# Side-chain replacements in a minibinder against EspC

The target, excreted virulence factor EspC (type VII ESX diderm) from Micromonospora: MTSLETEAMRKAGQTISADAKSFADTVLPRIAALTLPRDAFPMFAWNLPDDYERVRQGVDDVAAALQKTMDSIGTALTTIATHYEEQERVRGENFTYQD

The starting design, an 81-residue minibinder: SKKLIKESKNIKKVKKLTILIIDVLEGLENGDSAEKINKIQDKADKILNDADKKEPATKGSVKKAAGNFEVLKVIQKKLQQ

A model of the two together, with the target as the first chain:
Amino acid sequence: MTSLETEAMRKAGQTISADAKSFADTVLPRIAALTLPRDAFPMFAWNLPDDYERVRQGVDDVAAALQKTMDSIGTALTTIATHYEEQERVRGENFTYQD
Amino acid sequence: SKKLIKESKNIKKVKKLTILIIDVLEGLENGDSAEKINKIQDKADKILNDADKKEPATKGSVKKAAGNFEVLKVIQKKLQQ
């Protein structure tokens, strides 16, 4: 893997980790702002608030699972990039002056 | 590294599904029309149909999102009918 490909991989990992944070910052306040009170449902649908709260908790779970996945991918890419950069540093340049 | 790129594409779909779940919940809270909420549900159905439900890194998130939309359809039907 070339140093250009390694740098691209590191930047992709950083981008995914930044996207994970940006996603969480965007959606978590919106989820927290969902406060539909039980008295907003008509009497024949009073069992709906439990379903509504289940979905609200469910979307929080989806967001958390996605953030964890994105962080894992970002970390994996950064770790792989660091591994190849260390291998390239130990081997030195692509040239050899010896025959 | 191609495996990680594939997961990134499915991640984009799960991000969209999460936002659409919130859009439906906000729409129900705000009293949005059934037509408006149906458009959101239709968009989610298309994304769920295209999503890779067996990819190990994201299948849990896809399954959770699908479950959320099934309950949202029940809530919408009872509340708007």

The site is a mostly helical, largely nonpolar surface. Binder helix 1 runs from target L77, past M70, L66 and F23, to R30 and the loop around L34 and L36. Binder helix 3 lies along target G58, V55, D51 and L48, ending near F41.

All structures and changes in binding here are computed, not measured. Each mutant is compared with the parent sequence, meaning the best design up to that point.

## Helix 1, from target M70 to the L34 loop

Versus the parent sequence, I11→L is predicted to bind about equally well. Isoleucine rests against target L66 and M70, and leucine extends the contact to T69 and I73. Elsewhere, binder S8 meets target I16, while binder N68 loses its packing against target G58. Either nonpolar isomer seems to suit this patch, and I11 stays.

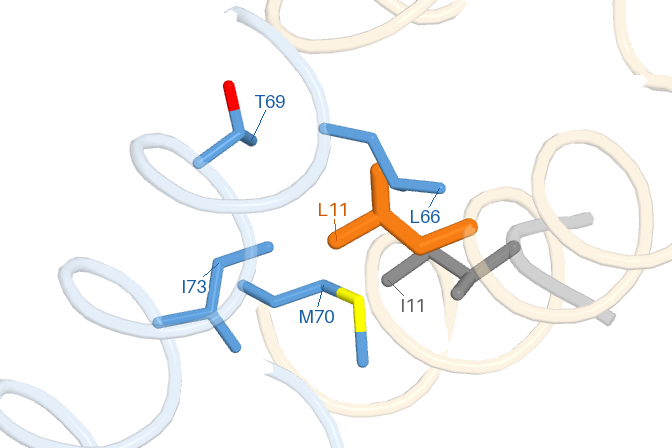
I11→L, with the old side chain in gray, the new one in orange, and target L66, T69, M70 and I73 in blue. Throughout, dashed lines are the polar contacts of just the one model drawn; the discussion ignores those that don't recur across predictions.

If we introduce E26→F, we can expect looser binding. The glutamate forms a salt bridge with target R30, whereas the ring lies against R30, A33 and L34 with no charge to offer. The added nonpolar contact apparently does not repay the lost pairing, so E26 is kept.

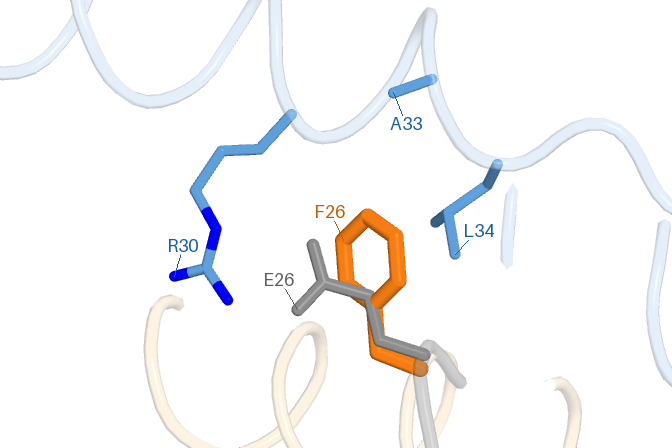
E26→F beside target R30, A33 and L34.

With L25→M installed, the design is predicted to be a far superior binder. Methionine keeps leucine's contacts with target L34, Y52 and V55, reaches R56 as well, and makes a backbone hydrogen bond to Y52. Nearby, binder E29 gains contact with target L34 and T35, including a hydrogen bond to the T35 backbone. The longer, unbranched side chain may let this end of the helix settle more closely. This mutant becomes the parent sequence.

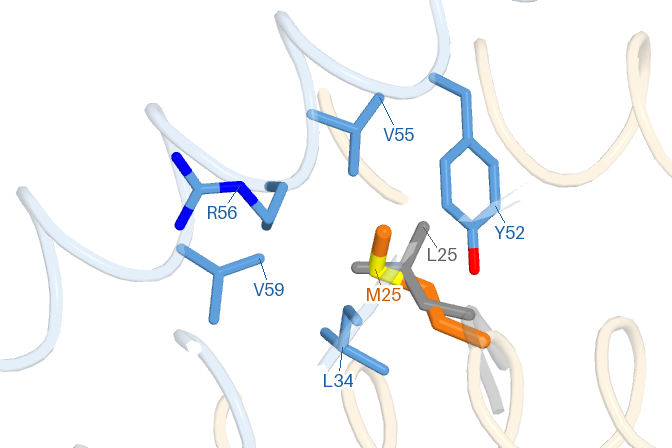
L25→M among target L34, Y52, V55, R56 and V59.

The prediction for I22→D + E29→H is strongly affinity-reducing. Binder I22 sits against target V27, R30 and I31; aspartate gains a salt bridge to R30 but loses V27. Histidine still touches target L34 and L36, without glutamate's hydrogen bonds to T35 and Y52, and binder M25 loses target V55. A charge beside nonpolar residues is a plausible cost, though the two effects cannot be separated. Neither replacement is kept.

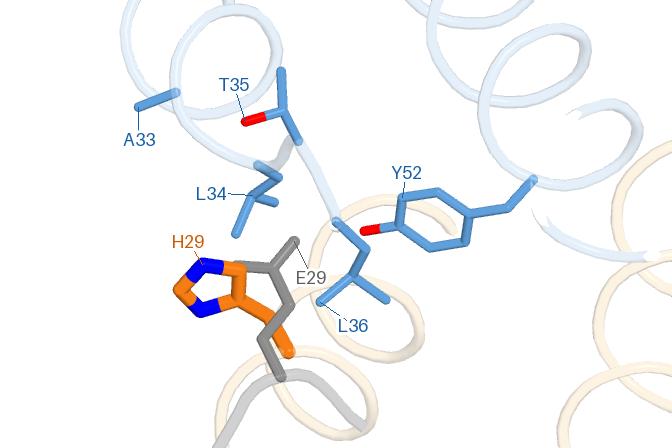
E29→H with target A33, L34, T35, L36 and Y52.

## Around target F23 and L66

Versus the parent sequence, K15→I + E26→Y is predicted to bind far worse. Isoleucine touches target F23, L66 and M70, just as lysine does. Tyrosine trades the salt bridge with target R30 for a hydrogen bond to its backbone and contact with R30 and L34. This echoes E26→F and suggests that the lost charge matters, although position 15 may contribute. The parent sequence stands.

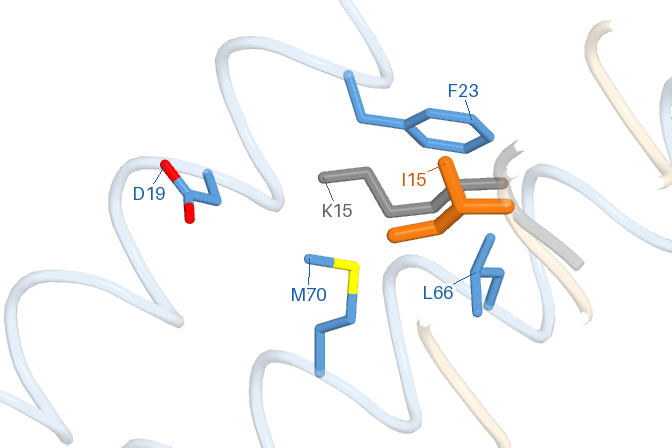
K15→I near target D19, F23, L66 and M70.

If we introduce K15→V + L72→Y, the modelled binding is much looser. Valine keeps lysine's partners, and tyrosine adds target Y52 to leucine's contact with V55. Along helix 1, however, binder T18, I21 and I22 lose target F23, V59 and V27, respectively. The bulky ring may disturb how the helices sit, or valine, a poor helix former, may be responsible. Both are dropped.

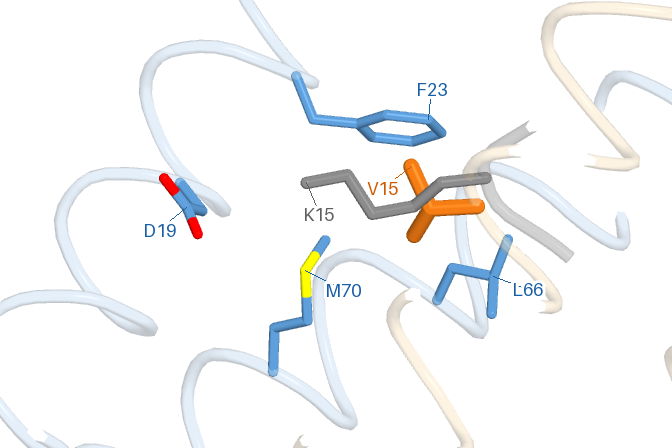
K15→V near target D19, F23, L66 and M70.

## Helix 3 and the loop around target L36

With K64→Y installed, the design is expected to be a roughly equivalent binder. Lysine forms a salt bridge with target D61 and touches V62, while tyrosine lies over G58 and V62. Either the bridge is worth little or the ring makes up for it. K64 remains.

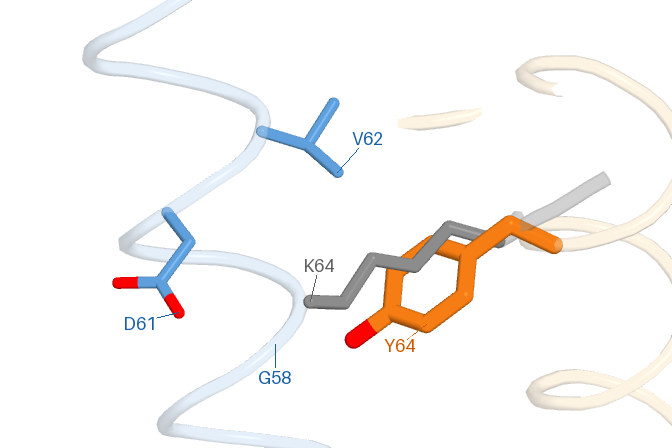
K64→Y next to target G58, D61 and V62.

L79→M is computed to be about affinity-neutral. Leucine, near the end of helix 3, touches target F41, and methionine also reaches L36. Extra contact at this edge of the site seems to add little, and L79 is retained.

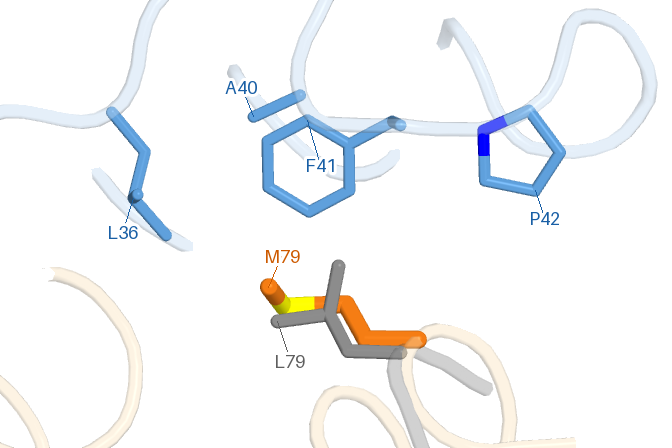
L79→M with target L36, A40, F41 and P42.

Versus the parent sequence, E29→V binds about as well in the prediction. Glutamate contacts target L34, T35, L36 and Y52, with hydrogen bonds to the T35 backbone and to Y52. Valine keeps only target L36, while binder E26 picks up target L34. Those hydrogen bonds may bring little net benefit, since water can satisfy the same groups. E29 stays.

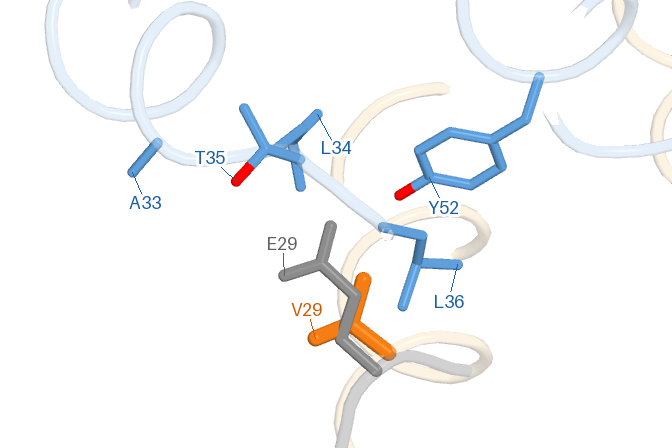
E29→V facing target A33, L34, T35, L36 and Y52.

## The middle of the site, around target V59 and V62

If we introduce T18→F + L72→W, we can expect much looser binding. Threonine touches only target F23, whereas phenylalanine also reaches I31, V59, V62, A63 and L66. Tryptophan adds target Y52 alongside V55. Yet binder K15, I21 and I22 lose target L66, V59 and V27, respectively. The large rings may prop the surfaces apart, though neither can be blamed alone. The pair is discarded.

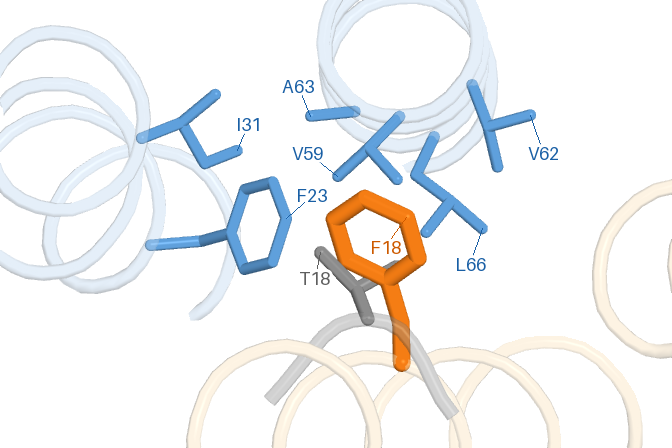
T18→F among target F23, I31, V59, V62, A63 and L66.

With K64→E + L79→M installed, the predicted result is a roughly equivalent binder. Glutamate touches target G58 and V62 and puts a like charge near D61, where lysine has a salt bridge. Methionine again adds target L36. Tolerance of even a charge reversal suggests that this bridge contributes little. The parent sequence is unchanged.

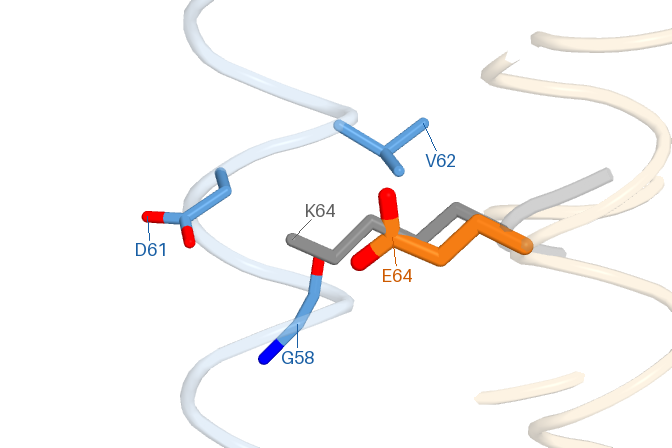
K64→E next to target G58, D61 and V62.

The computed effect of I22→W + N68→F is strongly affinity-reducing. Tryptophan keeps target R30 and reaches L34 but gives up V27 and I31, and binder D23 loses its salt bridge to target R30. Phenylalanine spreads from asparagine's partner, target V55, to G58, V59 and V62. Tryptophan may fit poorly where isoleucine sits, but crowding at 68 is also possible. Neither is carried forward.

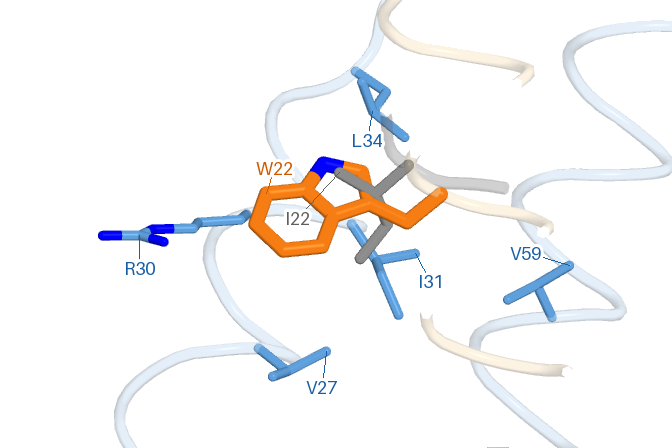
I22→W with target V27, R30, I31, L34 and V59.

## The flanks at target I16 and V62

Versus the parent sequence, S8→L + A65→L is predicted to bind better. Neither small residue has a lasting contact with the target, but binder L8 reaches target I16 and binder L65 meets target V62. Binder E7 also gains target I73, and binder S61 gains target V62. Leucine favors helices and probably covers nonpolar surface left open at these spots, although each replacement's share is unknown. Both join M25 in the parent sequence.

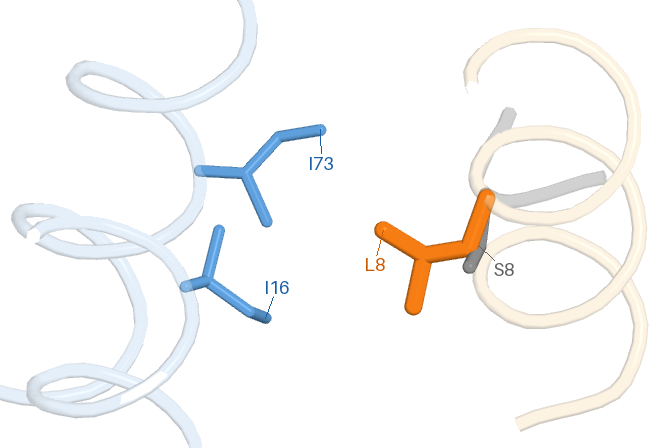
S8→L beside target I16 and I73.

If we introduce K15→E + K64→T, the modelled binding holds about steady. Glutamate keeps lysine's contacts with target F23, L66 and M70, which suggests that position 15 works through its carbon chain more than its charge. Threonine retains target G58 and V62 without the salt bridge to D61. Both lysines stay.

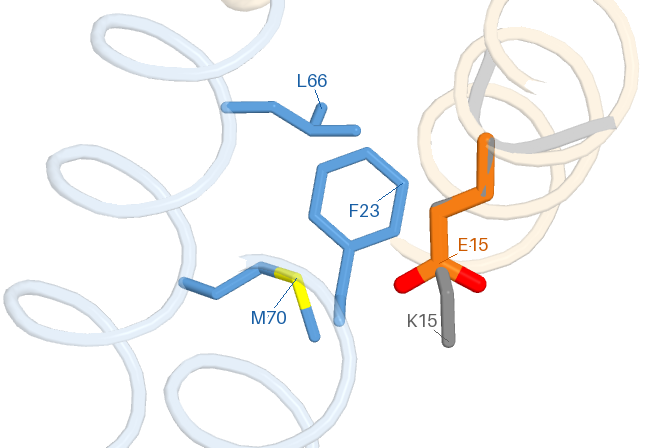
K15→E against target F23, L66 and M70.

## Helix 1 at target V27 and R30

With V14→M + I22→E installed, the design is predicted to be a far inferior binder. Methionine adds target M70 to valine's contact with L66, but glutamate only grazes V27 and R30 and loses I31. The binder shifts, and its E7, K15 and M25 lose target I73, L66 and L34, respectively. A charge at 22 again looks unsuitable, though the larger residue at 14 could also drive the movement. Neither is adopted.

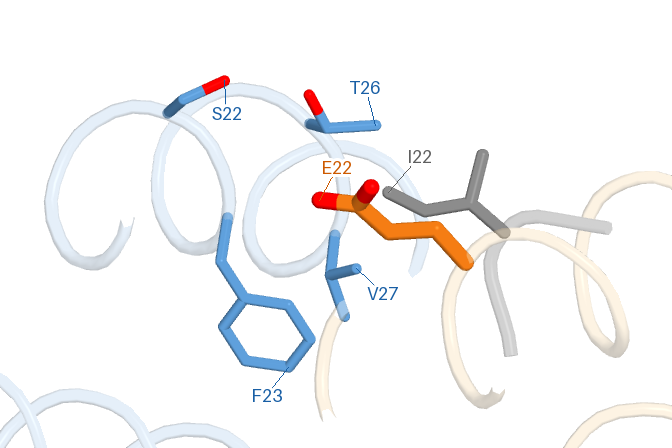
I22→E, with the old binder laid onto the new pose, near target S22, F23, T26 and V27.

The prediction for D23→E is about affinity-neutral. Aspartate forms a salt bridge with target R30, while the longer glutamate makes only glancing contact. This bridge appears dispensable, perhaps because binder E26 still pairs with the same arginine. D23 is kept.

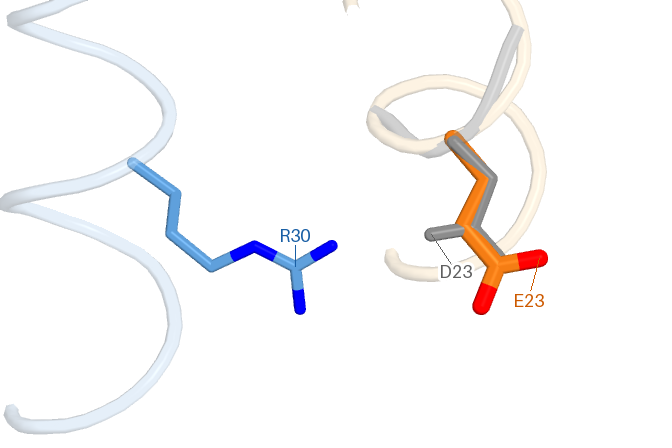
D23→E beside target R30.

## The whole interface

The best design overall carries S8→L + L25→M + A65→L. It is predicted to bind far better than the start, and its interface is modelled with confidence.

Its sequence: SKKLIKELKNIKKVKKLTILIIDVMEGLENGDSAEKINKIQDKADKILNDADKKEPATKGSVKKLAGNFEVLKVIQKKLQQ

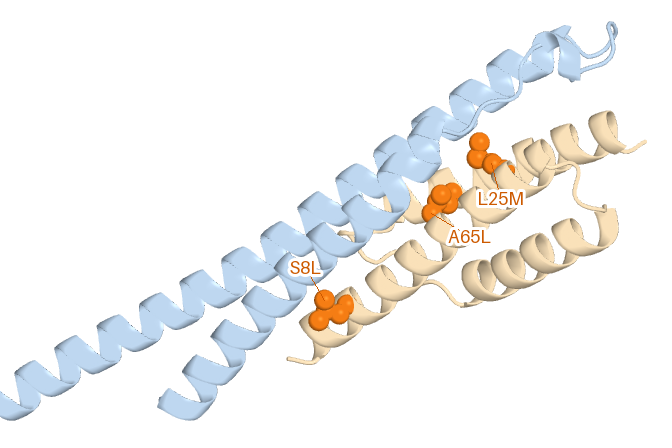
The final complex, with the target in pale blue, the binder in pale orange and the side chains that differ from the start as orange spheres.

The predictions favor medium-sized nonpolar side chains along both binder helices. The clearest preference is for methionine at 25, against target L34, Y52, V55 and R56. Leucines at 8 and 65, tested only together, extend the interface over target I16 and V62. The predictions also favor keeping isoleucine at 22, against target V27 and I31, and glutamate at 26, paired with target R30. Binder positions 11, 23, 29, 64 and 79 tolerate the alternatives tried, and 15 accepts glutamate alongside K64→T.

They disfavor an aromatic ring in place of binder E26. On the less certain evidence of paired replacements, they also argue against acidic or very bulky residues at 22, rings at 18, 68 and 72, and possibly β-branched residues at 15 or methionine at 14. Added bulk fares best where it reaches uncovered nonpolar surface and leaves the existing contacts of helix 1 in place.